Engineer: Our target is a conjugal transfer protein from Enterobacterales, possibly one domain of it, and the binder is an 89-residue minibinder.

Target: MKRICKGLIVIFTVSWLTAPAYASDPCASVLCLYGKAVGQGGGSECRSAEKDFFNILKKKKGNIRWSKTFDARKAFLNQCSTADPAAISKIMSKFGKIKG

Starting design: DPDYTFRFMLNRKTGQIAIRERRSDGKRPRARQVKVPASEIERAEREMAALARRLAARYGLTLTVEPVGNSVFFLAANPDNARAALAAQ

Backbone model:
Amino acid sequence: MKRICKGLIVIFTVSWLTAPAYASDPCASVLCLYGKAVGQGGGSECRSAEKDFFNILKKKKGNIRWSKTFDARKAFLNQCSTADPAAISKIMSKFGKIKG
Amino acid sequence: DPDYTFRFMLNRKTGQIAIRERRSDGKRPRARQVKVPASEIERAEREMAALARRLAARYGLTLTVEPVGNSVFFLAANPDNARAALAAQ
């Protein structure tokens, strides 16, 4: 109880700030997509976080505008201040211009 | 619990931590964000690494630790899923 539970309690009870909840969570998308990019796919538990990213599509007359889609997806991930730009760039290089 | 997974991320410059965790009895992942003071960042990283190792050992998960820029990722997955993903690369 004390050794592992204490570690969890210390990290979670020493909560200095909490970010407000979002309708979609950019940090969840970073965590799941970075894992996917490095071969640690999250399976079903990452499905919603991946959909939040892949469903960002900029369209004109039914056609996907991939350069605008890329920019919108990158802007979404950049809302996660925990993520270093290098992590976001790796995600964008693999997934920025594809359907999920 | 074969379906338990976790993903942690720490920014070593800002002290921001993002956590995503799923338990097999819960269908929805738990997500949480925490910020630690600058003086606590190195301790927080050590405690997160220790916690990630203990959880991975307890639940039989493959743990990957990925530093990238100022961020470090602690990624744990079921070994069958991790092996399949590595083979696909």

Where is the site?

Analyst: It spans the target's helical stretch from C27 to V38, the glycine-rich loop leading to E45, and the region around T82. Nothing here is measured in a lab: structures and effects alike are computed predictions.

Engineer: With the starting design as the baseline, what do A31→K and V36→Y do in the binder's strand 3?

Analyst: A31 grazes target D25, and V36 rests on target W16. The pair ranks worse. K31 forms a salt bridge with D25, but Y36 finds no steady partner, and packing on target C32 is lost. These losses may outweigh the bridge.

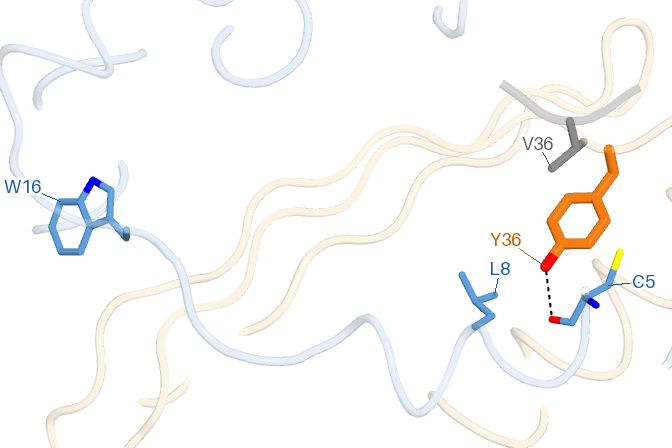
V36→Y near target C5, L8 and W16, with the old side chain gray, the new one orange and target residues blue. These views use one predicted model apiece and draw its polar contacts as dashes; a bond that most other predictions lack is treated as absent in the text.

Engineer: What about R32→F in strand 3 with L75→N in strand 5?

Analyst: R32 lies against target F12, and L75 against target Q40. This design ranks far worse. It cannot be placed reliably on the target, so contacts cannot tell us which substitution is responsible.

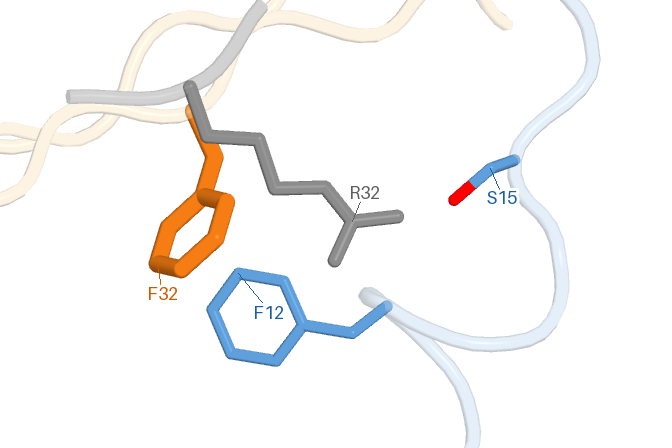
R32→F, laid onto the baseline pose, beside target F12 and S15.

Engineer: And V34→E alone?

Analyst: This strand 3 valine only brushes target W16 and L17. The ranking is essentially unchanged. E34 holds no steady contact, suggesting that the position contributes little in this pose. The baseline stays.

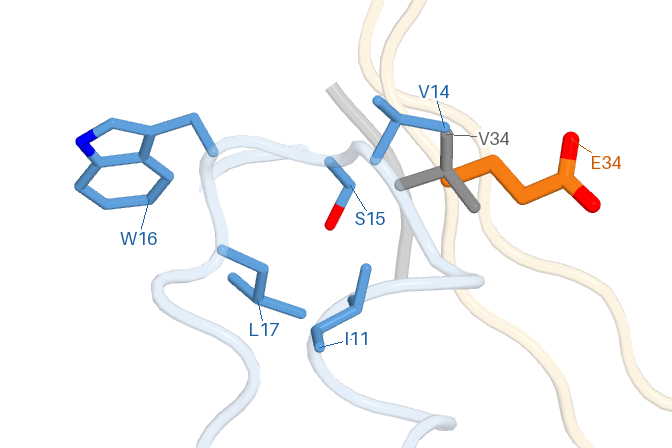
V34→E near target S15, W16 and L17.

Engineer: How about M9→T in strand 1 with R20→I in strand 2?

Analyst: M9 nestles among target V30, L31, T82 and A83. R20 touches target A28 and C32 and hydrogen-bonds to the E45 backbone. Together the substitutions are predicted to impair binding. The pose shifts, with T9 reaching only L31, and I20 meeting A28 and L31. The shorter side chains probably cover this surface less well.

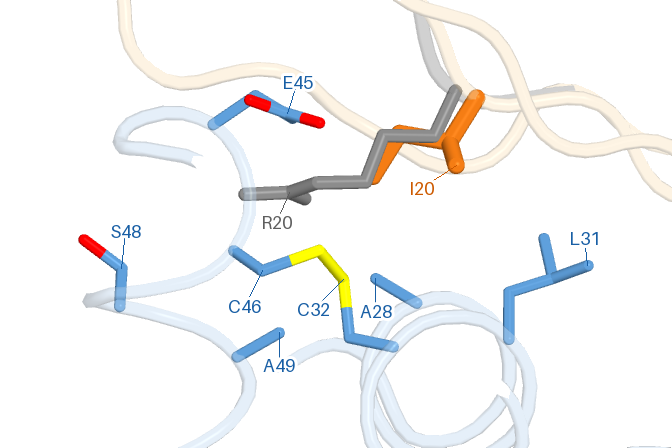
R20→I facing target A28, L31, C32 and E45.

Engineer: What happens with I17→S and F73→L?

Analyst: I17, in strand 2, skims target T82, while F73, in strand 5, sits against target V30, L31, Y34 and A87. The result ranks far worse, with no dependable pose. Leucine may underfill the ring's hydrophobic patch, or serine may weaken the binder's fold.

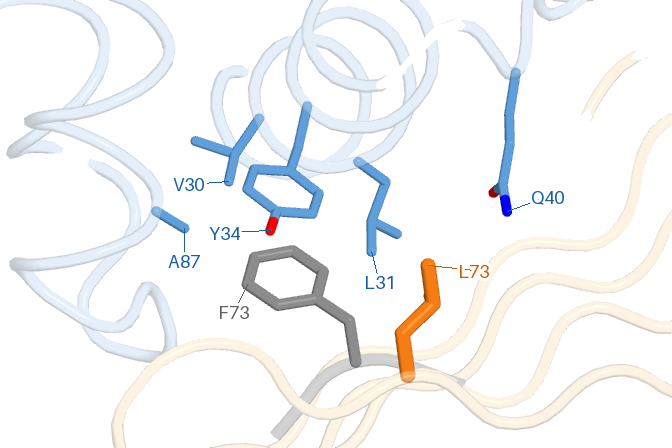
F73→L among target V30, L31, Y34 and A87.

Engineer: And N11→Y in strand 1 with A77→S in strand 5?

Analyst: N11 touches target T82 and hydrogen-bonds to its backbone, while A77 hardly reaches target Q40 and G41. This design ranks better and becomes the baseline. Y11 lies across target T82 and D84, and S77 hydrogen-bonds to Q40, as does the backbone of binder T62. The broader ring, the added hydroxyl or both could be helping.

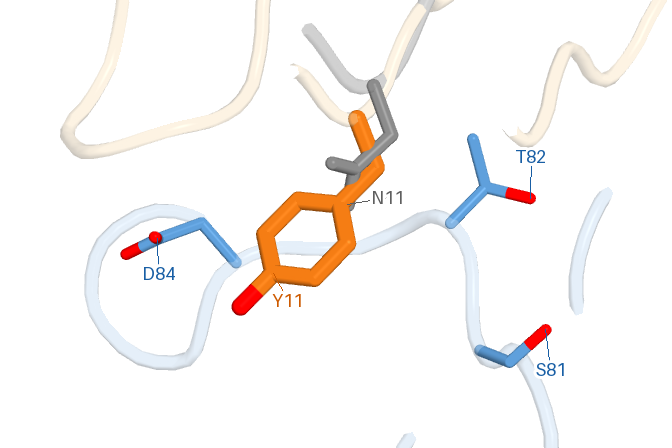
N11→Y beside target S81, T82 and D84.

Engineer: From there, what do K35→M and Q89→S do?

Analyst: K35, in strand 3, grazes target V14, and the terminal Q89 grazes target V38 and G39. Predicted binding is about the same, so neither is kept. M35 makes a backbone-to-backbone hydrogen bond with target L17, and S89 has no lasting contact. Gains and losses elsewhere may cancel.

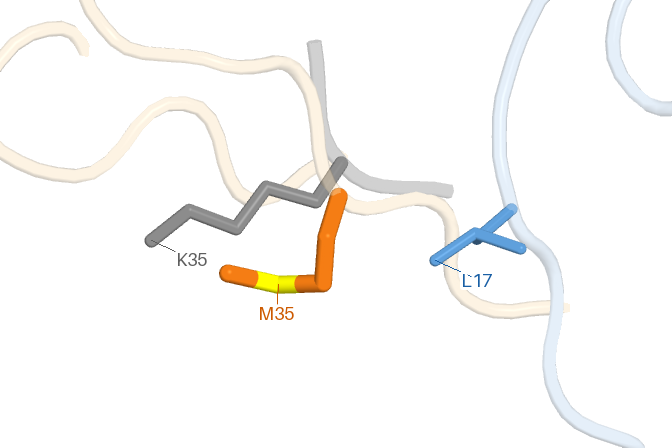
K35→M next to target L17.

Engineer: What about G69→A with F73→V?

Analyst: G69, in a loop, lightly touches target D84, and F73 occupies the patch around target L31 and Y34. The pair is predicted to impair binding severely, and no trustworthy pose emerges. Both designs that shrink F73 fare badly, which suggests the ring matters, although neither changes it alone.

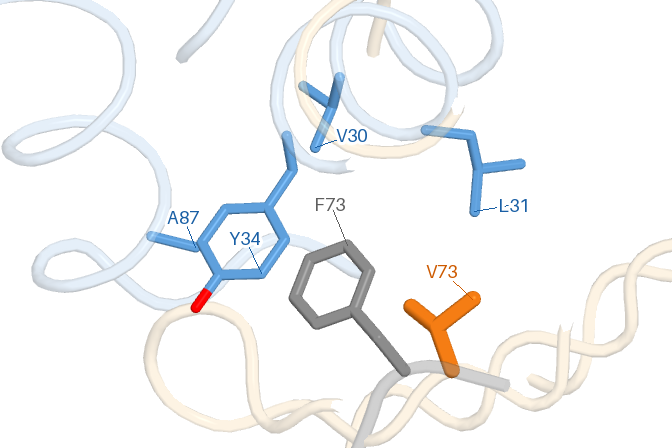
F73→V, laid onto the baseline pose, with target V30, L31, Y34 and A87.

Engineer: And S77→R?

Analyst: S77 hydrogen-bonds to target Q40. With arginine, the design ranks far worse. R77 leans on Q40 and bonds to the target's G39 backbone instead, while binder T62 loses its bond to Q40. A long, charged side chain probably disturbs the fit against this loop.

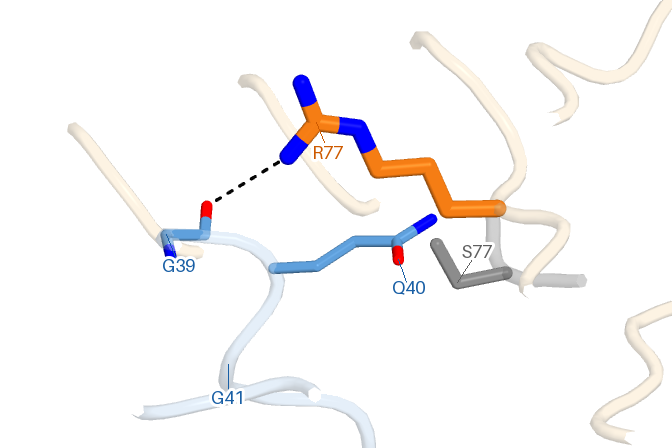
S77→R beside target G39, Q40 and G41.

Engineer: What does L51→W do in helix 1?

Analyst: L51 rests on target L8. Tryptophan ranks far worse. It touches target G7 as well as L8, but the pose shifts, and binder M9 trades target C27 and V30 for Y34 and A87. The added bulk seems to displace the main interface.

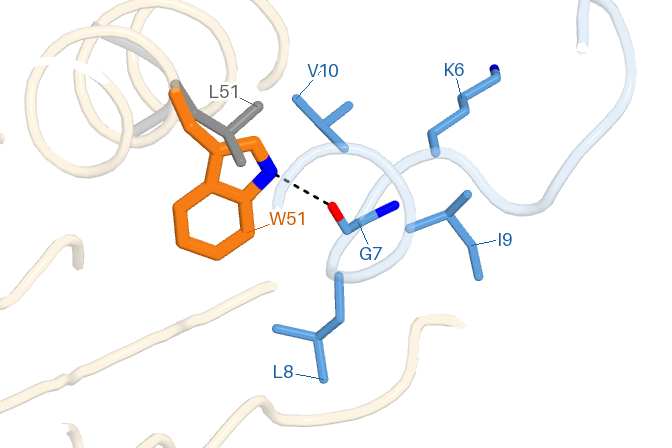
L51→W near target G7 and L8.

Engineer: How do R32→K and E40→D fare?

Analyst: In this baseline R32 contacts target I9 and T18, while E40, in helix 1, has no steady target partner. The design ranks worse. K32 merely brushes target T13, and D40 stays unengaged. Both charges are preserved, so side-chain shape or reach may matter.

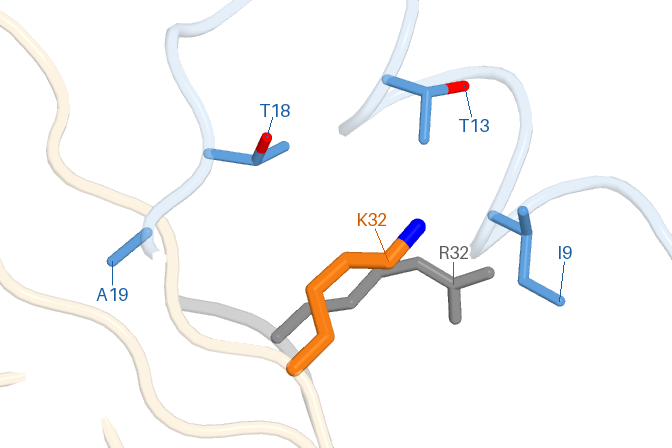
R32→K near target I9, T13 and T18.

Engineer: And R7→F in strand 1?

Analyst: R7 lies against target L31 and C46 and hydrogen-bonds to the backbone of Q40 and G41. The substitution is predicted to improve binding and joins the baseline. The pose shifts, with F7 settling among target L31, C32, Q40, G42 and C46, and binder T5 bonding to the G42 backbone. An aromatic ring probably fills this partly hydrophobic spot well enough to repay arginine's lost hydrogen bonds.

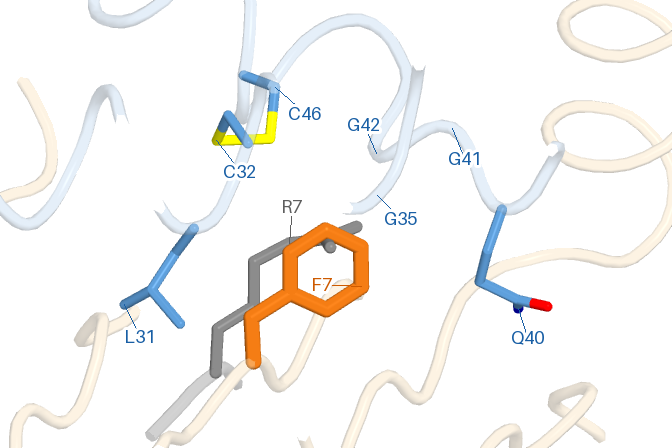
R7→F among target L31, C32, Q40, G42 and C46.

Engineer: What about Q16→E in strand 2 with S71→N in strand 5?

Analyst: Q16 touches target T82, and S71 hydrogen-bonds to the backbone of target T82 and D84. The design ranks about level, and the baseline stands. E16 bonds to target S81 and T82, while N71 keeps serine's bonds and adds packing on A83 and D84. Losses elsewhere, including binder E66's bond to target Y34, may offset that.

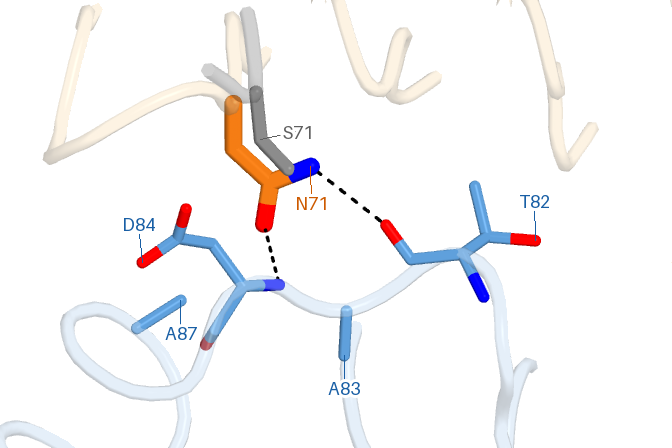
S71→N beside target T82, A83 and D84.

Engineer: And T62→V in strand 4?

Analyst: T62 presses against target Q40 and bonds to it through its own backbone. Valine ranks far worse. The backbone bond survives, but the packing goes, and binder T5 loses contacts with target G42 and E45. The side chains are similar in size, which points to threonine's hydroxyl, though the contacts don't explain so large a drop.

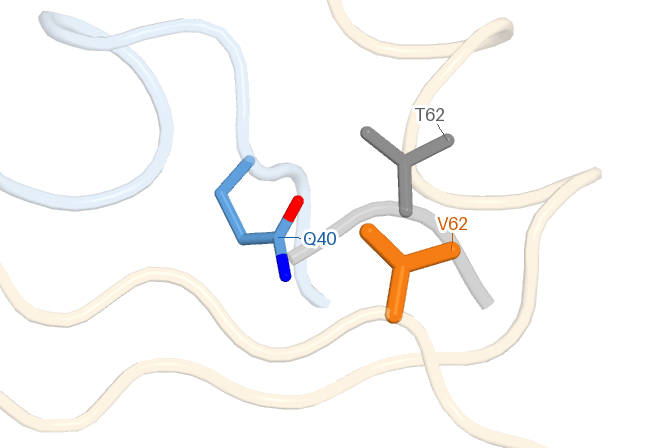
T62→V next to target Q40.

Engineer: What does L86→R do in helix 2?

Analyst: L86 covers target G39. The substitution is predicted to impair binding sharply, leaving no reliable pose. Exposed glycine backbone may suit a nonpolar neighbor better than a long, charged one.

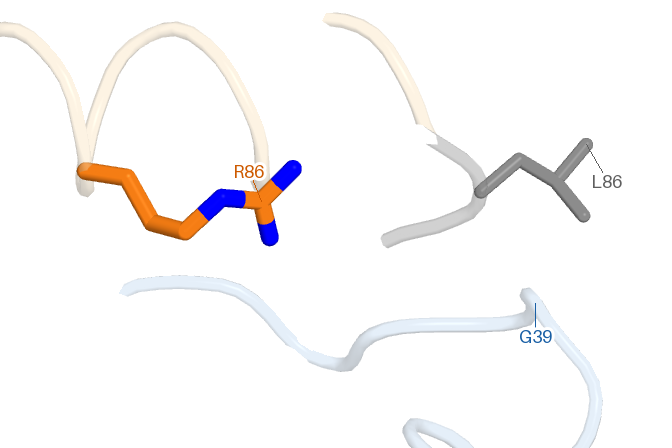
L86→R, laid onto the baseline pose, beside target G39.

Engineer: How about Q16→E with V68→I?

Analyst: Q16 touches target T82, and V68, in strand 4, fits against target Y34, A86 and A87. This design ranks far worse, and its placement is uncertain. Since E16 is tolerated alongside N71, crowding by isoleucine is the likelier cause, though it isn't isolated.

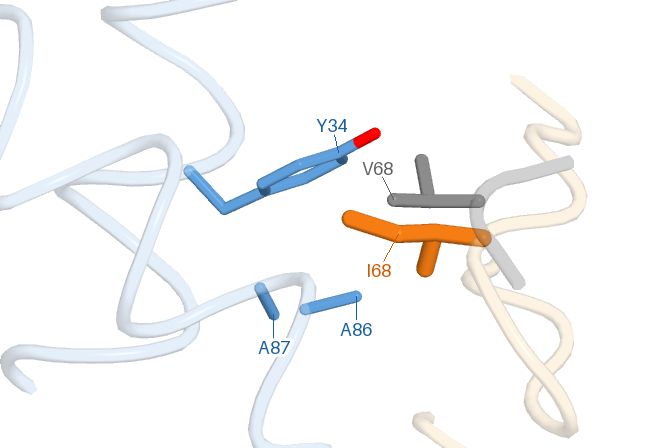
V68→I facing target Y34, A86 and A87.

Engineer: And M9→E with R22→P?

Analyst: M9 contacts target C27, V30, L31 and T82, while R22, in a loop, forms a salt bridge with target E45. The pair ranks far worse. E9 retains only T82, now with a hydrogen bond, and P22 scarcely reaches E45. Placing a charge against a hydrophobic surface and removing the bridge could both be costly.

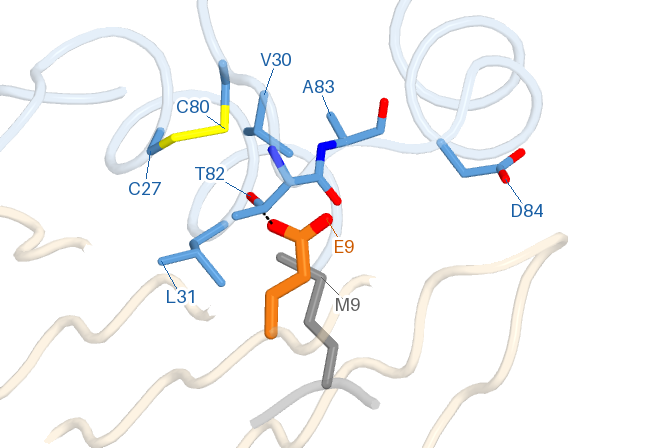
M9→E near target C27, V30, L31 and T82.

Engineer: Which design is best overall?

Analyst: The one carrying R7→F, N11→Y and A77→S. It ranks far better than the start, and its interface is predicted with confidence.

Final design: DPDYTFFFMLYRKTGQIAIRERRSDGKRPRARQVKVPASEIERAEREMAALARRLAARYGLTLTVEPVGNSVFFLASNPDNARAALAAQ

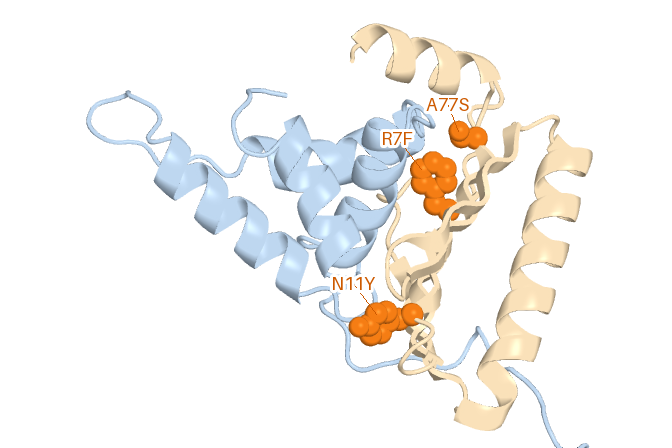
The final complex, with the target pale blue, the binder pale orange and the substituted side chains F7, Y11 and S77 as orange spheres.

Engineer: So what does this target want from a binder?

Analyst: The predictions favor a hydrophobic sheet face over the target's C27 to Y34 stretch: an aromatic ring at binder position 7 and, judging from paired substitutions, methionine at 9, phenylalanine at 73 and a compact valine at 68.

Around that center, they favor small hydroxyl-bearing residues at binder positions 62 and 77 beside target Q40, and leucine at 86 over target G39. In the best design, binder Y11 and S71 meet target T82 and D84, while binder R20 and R22 pair with target E45.

They argue against arginine at binder positions 77 or 86, tryptophan at 51 and valine at 62, and probably against making the central hydrophobic residues smaller or more polar. An added hydrogen bond or salt bridge need not improve predicted binding if contacts are lost elsewhere.